# Designing a minibinder against a YkgJ family cysteine cluster protein

The target is a YkgJ family cysteine cluster protein from a Spirochaetota bacterium, or possibly one domain of it. Its site consists largely of loops, with exposed backbone beside cysteines and aromatic side chains.

Target sequence: MIYHNGLNFECQKCGNCCSGIPGYVYLTIDEIKNIARYLGIKPDDFIKKYTLKVIINGEPRLSLIETQNFDCIFYSKNKGCEIYPVRPYQCRSFPFWPANLENHEAWIKVSRLCPGVNRGRYYSAEEIREILLKQPDYNMNYFR

Starting binder, 64 residues: MDLSNVDPDIAKEYLEALRIIKEDLETGKFTKEVFDEFIKILEKVEGPDGYISHRLLYENQELQ

Folding the sequences together gives this model.
Amino acid sequence: MIYHNGLNFECQKCGNCCSGIPGYVYLTIDEIKNIARYLGIKPDDFIKKYTLKVIINGEPRLSLIETQNFDCIFYSKNKGCEIYPVRPYQCRSFPFWPANLENHEAWIKVSRLCPGVNRGRYYSAEEIREILLKQPDYNMNYFR
Amino acid sequence: MDLSNVDPDIAKEYLEALRIIKEDLETGKFTKEVFDEFIKILEKVEGPDGYISHRLLYENQELQ
């Protein structure tokens, strides 16, 4: 495993990953509740205003919506991510995802795309393993 | 993204790719092949260091 000696990462808050290109941020019910509390609104109102049902590998998930320019709804250039302190686990765990850690070539590819990779805070192999183990199940069956 | 300095045919291809990706994500048709084609188009617009949303990178890891 490429992270046996640990890896370095620190978000540069550049916004490059949150804007201009389609993509979705998946949400668990607990994340919805937490973000809604942070914004001072009810979870049902958050779902109606800020989420979209999408299909991934034949299974439904809830995702944050995007602006017309394919920006995350909570991202703007002048303010950054409005919900940064409570951002979803998908965003919080980046770049430590299974595919990015598969081999050195995958990690180099991520480093070309994100200026925070290989910079800043040191993450031990144990910390990275814990991040990988905590990856949520986004199955919507829990919303029924 | 500022496409004013990009070849008009490449810019058109890029904008069409963005629409296709959004539709494919919403309808469950997003595949490794779709992602790989988008990366080729992005490289024509921004070069090999082209910016990619981590949101799209996350969808790509679901493919396999």

All structures and outcomes are computed rather than measured, with each effect judged by comparing how predicted interfaces score. Each round makes replacements in the baseline, the best binder so far.

## Round 1

Problem: How does the binder fare with I52T in the loop before helix 3, plus Q61N and E62Q within that helix?

Solution: It ranks higher and becomes the baseline. Thr52 keeps its predecessor's contact with target Leu113 and adds a backbone-to-backbone hydrogen bond. Asn61 stays against target Ala99, exchanging contact with Trp97 for a hydrogen bond to Asn100. Gln62 trades a salt bridge with target Arg61 for hydrogen bonds to Arg61 and Tyr26. Together, these gains may outweigh binder Ser53's lost hydrogen bond to target Cys17.

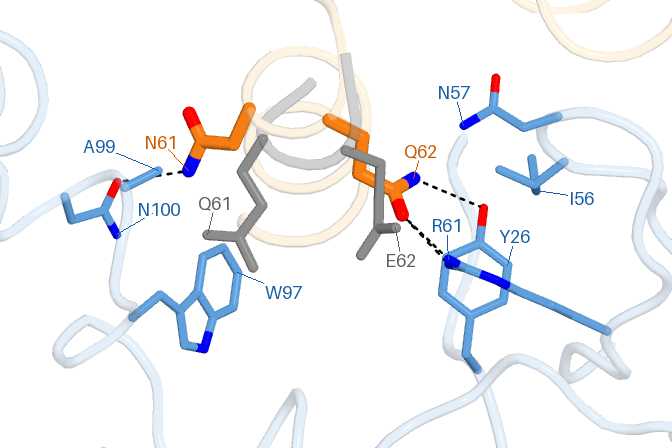
Q61N and E62Q, with old side chains gray, new ones orange, and target residues including Tyr26, Arg61 and Asn100 blue. These views use one predicted model apiece and draw its polar contacts as dashes; the text follows the consensus of the predictions, so the two can differ.

## Round 2

Problem: What follows from K22R in helix 1, D49G in the loop and Y58V in helix 3?

Solution: Predicted binding is greatly reduced, and no reliable pose emerges. In the baseline, Lys22 pairs with target Glu66, while Tyr58 lies against target Tyr26, Gln90 and Trp97. Valine may be too short to fill that aromatic space, though its effect is not isolated.

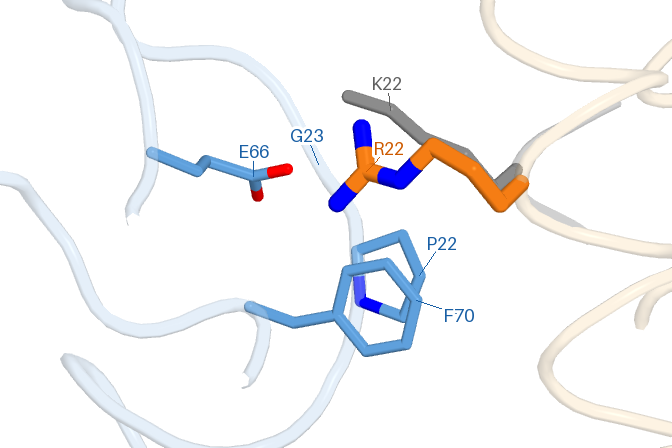
K22R, overlaid on the baseline pose, near target Pro22, Glu66 and Phe70.

## Round 3

Problem: What do loop replacement D49E and helix 3 replacements R55E, Y58F and E59M do?

Solution: The variant ranks far lower and cannot be placed with confidence. Baseline Arg55 hydrogen-bonds to the backbone of target Cys17, Ile21 and Phe70 and forms a salt bridge with Glu66. Glutamate cannot donate those bonds and would probably repel Glu66.

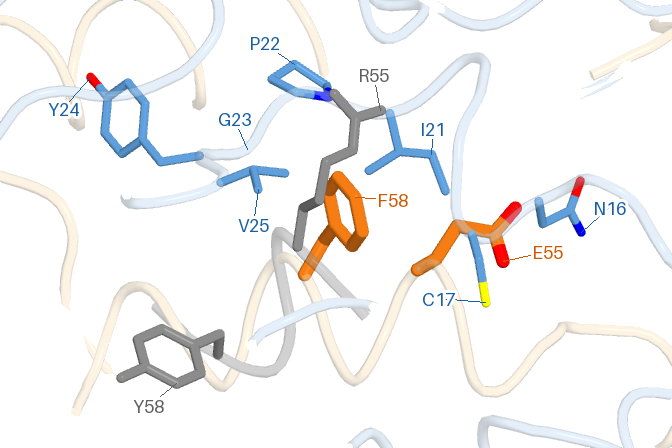
R55E and Y58F, overlaid on the baseline pose, near target Cys17, Ile21 and Tyr24.

## Round 4

Problem: How do K40E in helix 2, Y51K in the loop and E59Q in helix 3 perform?

Solution: They are predicted to be very harmful, leaving the pose uncertain. Baseline Lys40 has no consistent partner, but Tyr51 covers target Leu113, Cys114 and Pro115, and Glu59 hydrogen-bonds to target Tyr26. A flexible lysine is probably a poor substitute for the broad ring at 51.

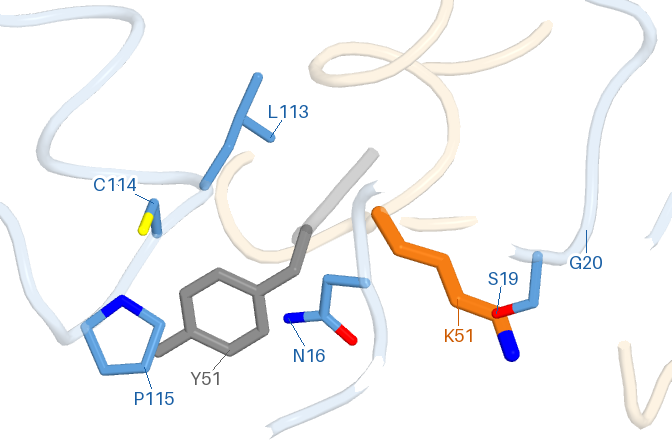
Y51K beside target Leu113, Cys114 and Pro115.

## Round 5

Problem: What happens with Y14N in helix 1, D49W in the loop, and Y58M and E59I in helix 3?

Solution: The design underperforms heavily in silico and has no dependable pose. Baseline Tyr14 and Asp49 only graze the target, whereas Tyr58 and Glu59 both rest on target Tyr26. Removing a ring and a hydrogen-bond partner there is one plausible cause.

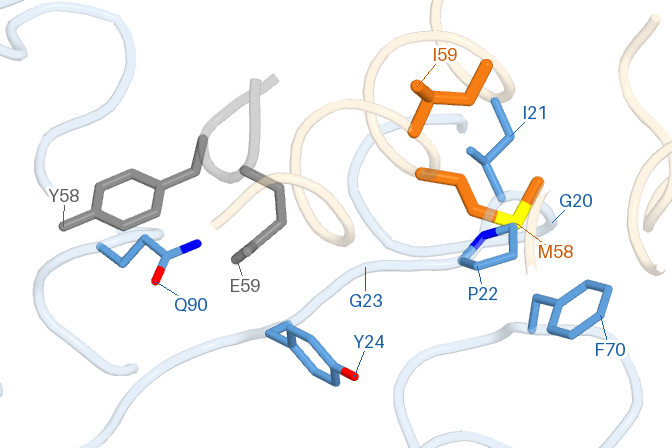
Y58M and E59I, overlaid on the baseline pose, near target Gly23, Tyr24 and Gln90.

## Round 6

Problem: What comes of L18R in helix 1, E46Q in helix 2, D49Q in the loop and N60Y in helix 3?

Solution: Predicted binding is improved, and all four enter the baseline. Where leucine offers only nonpolar contact with target Ile21 and Phe70, Arg18 lies along target Pro22, Asn69 and Phe70 and hydrogen-bonds to the backbone of Gly20 and Asn69. Its long stem and polar tip seem suited to these loops. Gln46 gains a hydrogen bond to target Asn16, Tyr60 reaches target Lys109, and Gln49 remains peripheral. Binder Tyr14 also bonds to target Gly20. No replacement can take the credit alone.

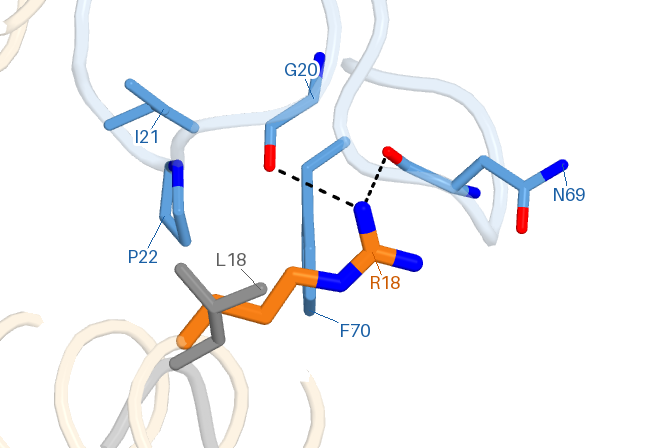
L18R beside target Gly20, Pro22, Asn69 and Phe70.

## Round 7

Problem: How does R18K in helix 1 fare alongside loop replacements Q49R, Y51L and S53E?

Solution: The combination is far inferior by the score, and its placement is unresolved. Lysine may not reproduce Arg18's bridge between target Gly20 and Asn69. Leucine removes the ring at 51, and Glu53 puts bulk and charge where serine sits against target Cys17 and Ile21.

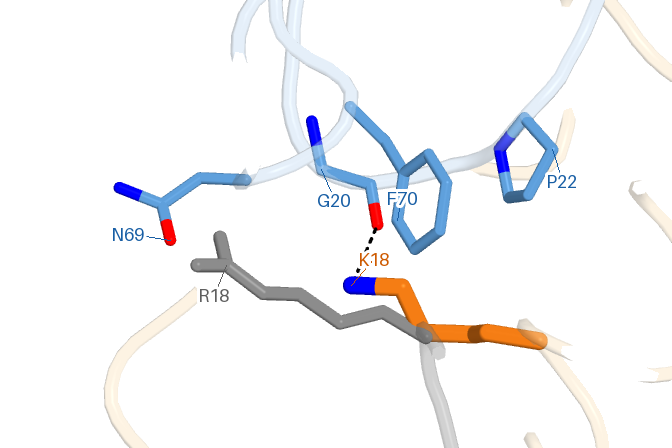
R18K beside target Gly20, Pro22, Asn69 and Phe70.

## Round 8

Problem: What is the effect of K22E in helix 1, F38A in helix 2, and L57F and Y58R in helix 3?

Solution: The variant ranks much lower, without a trustworthy pose. Glu22 reverses the charge facing target Glu66, Ala38 removes a ring from target Ile21, and Arg58 removes another from beside target Trp97. Phe57 adds bulk near target Val110. Any of these could contribute.

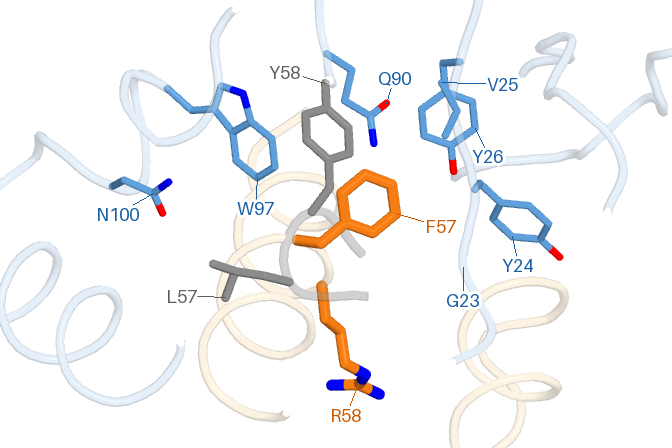
Y58R and L57F, overlaid on the baseline pose, near target Tyr26, Gln90 and Trp97.

## Round 9

Problem: What results from T52G in the loop with L57S and E59F in helix 3?

Solution: Predicted binding is sharply reduced. Gly52 keeps the backbone bond to target Leu113 and adds one to Cys17, but gives up side-chain packing. Ser57 loses target Val110, and Phe59 meets target Tyr24 and Ile56 without the hydrogen bond to Tyr26. Binder Tyr51 also leaves target Cys114 and Pro115. Extra backbone bonds apparently cannot repay these losses.

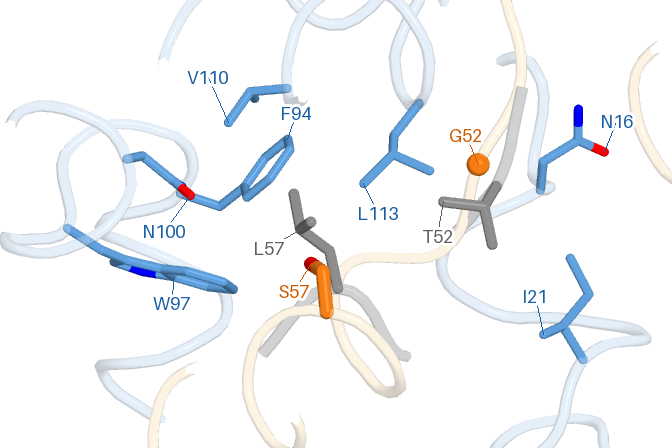
T52G and L57S near target Trp97, Val110 and Leu113.

## Round 10

Problem: How do R18Q and R19M in helix 1, S53D in the loop and R55P in helix 3 perform?

Solution: They are predicted to be strongly harmful, and the binder's position becomes uncertain. Baseline Arg18 and Arg55 both bond to target backbone, and both are removed. Proline also cannot pair with target Glu66 and may distort the start of helix 3.

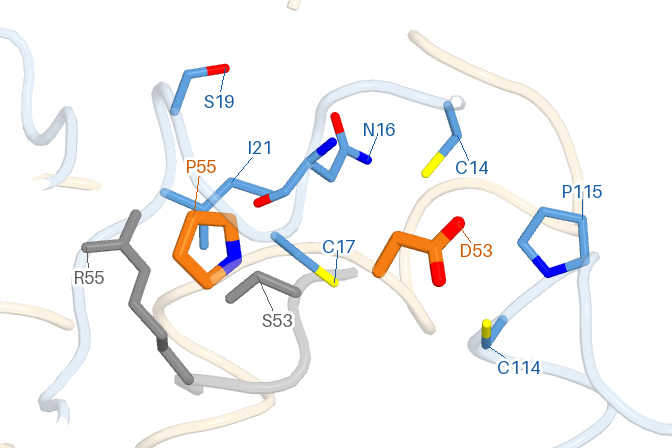
R55P and S53D, overlaid on the baseline pose, near target Asn16, Cys17 and Ile21.

## Round 11

Problem: What do I21G and E26R in helix 1 do together with Q46I in helix 2?

Solution: The design underperforms by a wide margin in silico. Binder Gly21 loses isoleucine's contact with target Pro22, and Ile46 loses the hydrogen bond to target Asn16. Binder position 26 only brushes target Tyr24 with either side chain. Glycine may additionally loosen helix 1.

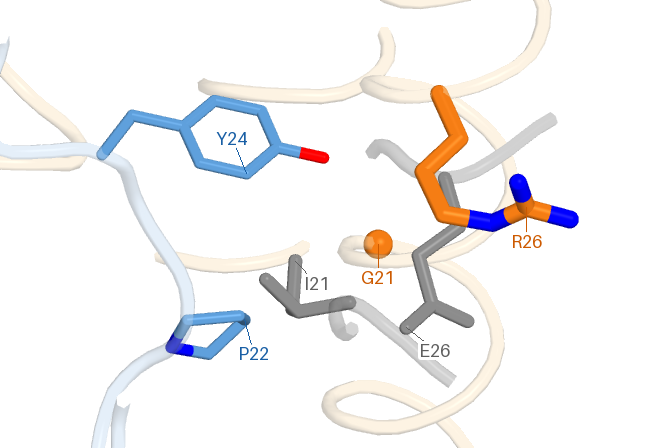
E26R and I21G beside target Pro22 and Tyr24.

## Round 12

Problem: Where does a variant with F35H in helix 2, Y51W in the loop and R55H in helix 3 rank?

Solution: It ranks lower. His35 loses target Leu113, while Trp51 holds target Arg112 and Leu113 but not Asn16, Cys114 or Pro115. His55 still touches target Gly23 and Val25, without arginine's hydrogen bonds or salt bridge. Histidine is probably too short and too weakly charged for that role.

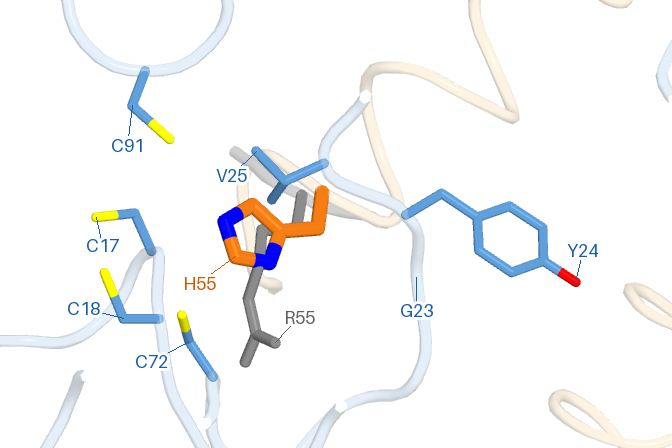
R55H beside target Cys17, Gly23 and Val25.

## Round 13

Problem: What follows from Y14F, R18L and L25I in helix 1, plus Y51K in the loop?

Solution: The result is far inferior by the score. Phe14 and Leu18 lack the groups that bond to target Gly20, although Leu18 still meets target Pro22 and Phe70. Ile25 keeps target Tyr24 but loses Pro22, and Lys51 retains only target Leu113. Lost hydrogen bonds and thinner packing probably both matter.

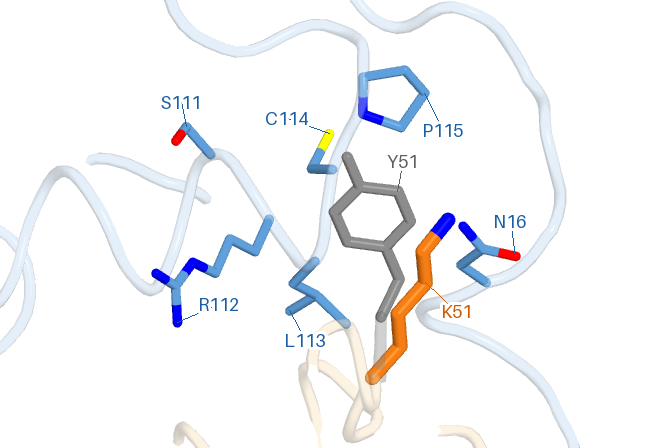
Y51K near target Arg112, Leu113, Cys114 and Pro115.

## Round 14

Problem: How does L25F in helix 1 fare with R55E, Y60R and N61D in helix 3?

Solution: Predicted binding is greatly reduced, and the pose shifts. Phe25 spreads onto target Gly23, Leu52 and Glu66, but Glu55 leaves arginine's pocket for target Lys109. Binder Arg60 and Asp61 have no lasting contacts. As in round 3, the pocket seems ill suited to a negative charge.

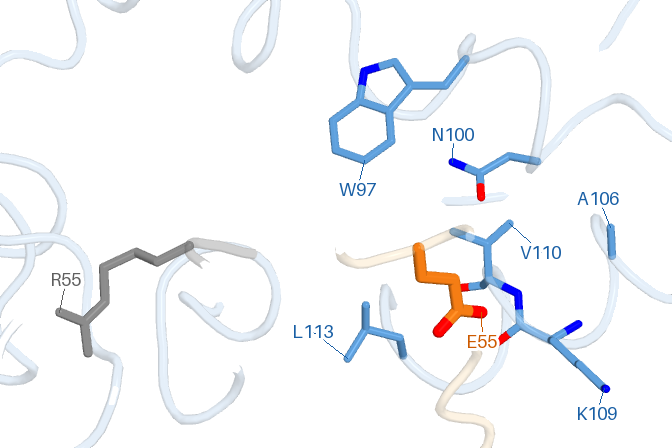
R55E, with the old binder overlaid on the new pose, near target Lys109, Val110 and Leu113.

## Round 15

Problem: What comes of loop replacements T52Q and S53W with R55W in helix 3?

Solution: The variant ranks far lower. Gln52 loses the backbone bond to target Leu113, and Trp53 contacts that leucine instead of target Cys17 and Ile21. Trp55 keeps a hydrogen bond to target Cys17 but loses those to Ile21 and Phe70, along with the Glu66 salt bridge. Bulk apparently cannot replace arginine's polar network.

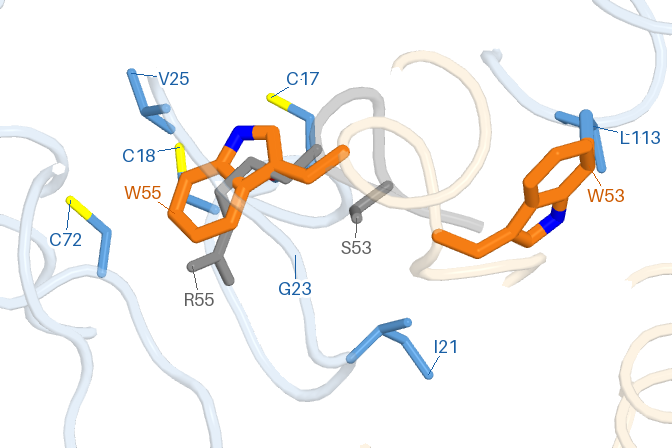
R55W and S53W near target Cys17, Ile21, Cys72 and Leu113.

## Round 16

Problem: What is the effect of I39M and L42A in helix 2 with E59M in helix 3?

Solution: They are predicted to be very harmful. Met39 only skims target Leu113, where isoleucine sits snugly, and Ala42 no longer reaches target Ile21. Met59 stays against target Tyr24 and Tyr26 but loses the hydrogen bond to the latter. That bond, helix 2 packing, or both may account for the drop.

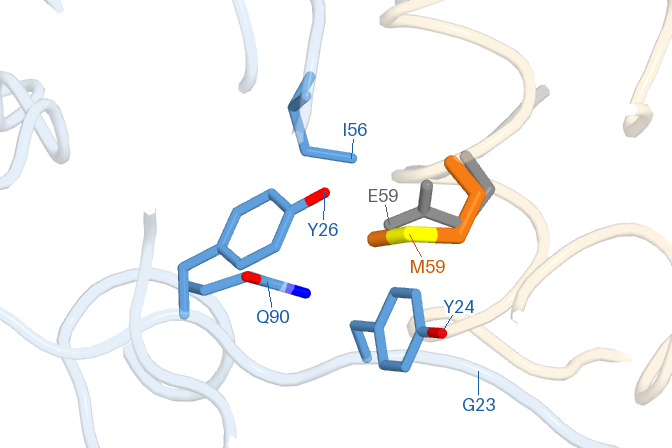
E59M beside target Tyr24, Tyr26 and Ile56.

## The final design

The round 6 design is best overall and far outperforms the start in silico. It carries I52T, Q61N and E62Q, followed by L18R, E46Q, D49Q and N60Y.

Final sequence: MDLSNVDPDIAKEYLEARRIIKEDLETGKFTKEVFDEFIKILEKVQGPQGYTSHRLLYEYNQLQ

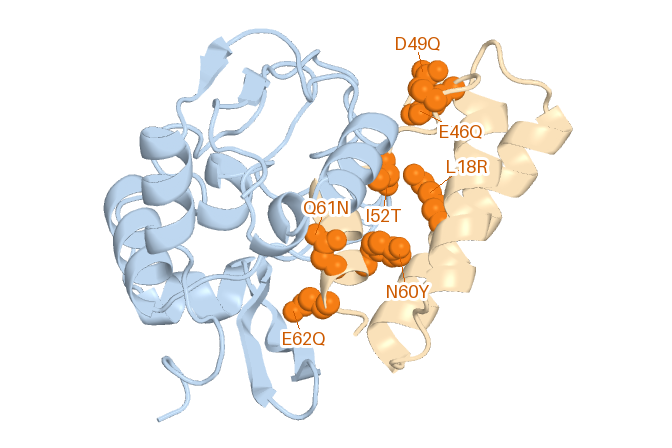
The final complex, with the target pale blue, the binder pale orange, and side chains that differ from the start as orange spheres.

## What this target wants

Because replacements always come in groups, preferences at single positions are inferences.

The predictions favor hydrogen-bond donors facing the target's loop backbone: binder Arg55, Arg18 and Tyr14. Binder Arg55 and Lys22 also supply positive charge for target Glu66. Polar side chains suit other specific partners, with binder Gln46 facing target Asn16, Asn61 facing target Asn100, and Glu59 and Gln62 facing target Tyr26.

They also favor tyrosines at binder positions 51 and 58 and compact residues at 52 and 53. Nonpolar binder side chains cover target Pro22 (positions 21 and 25), Ile21 (38, 42 and 56), Leu113 (35 and 39) and Val110 (57). Binder His54 nestles against target Phe94 and Trp97, but is never varied.

The predictions disfavor combinations that replace Arg55, put negative charge near target Glu66, crowd position 53, remove hydrogen-bonding groups, or shrink the nonpolar side chains that meet the target.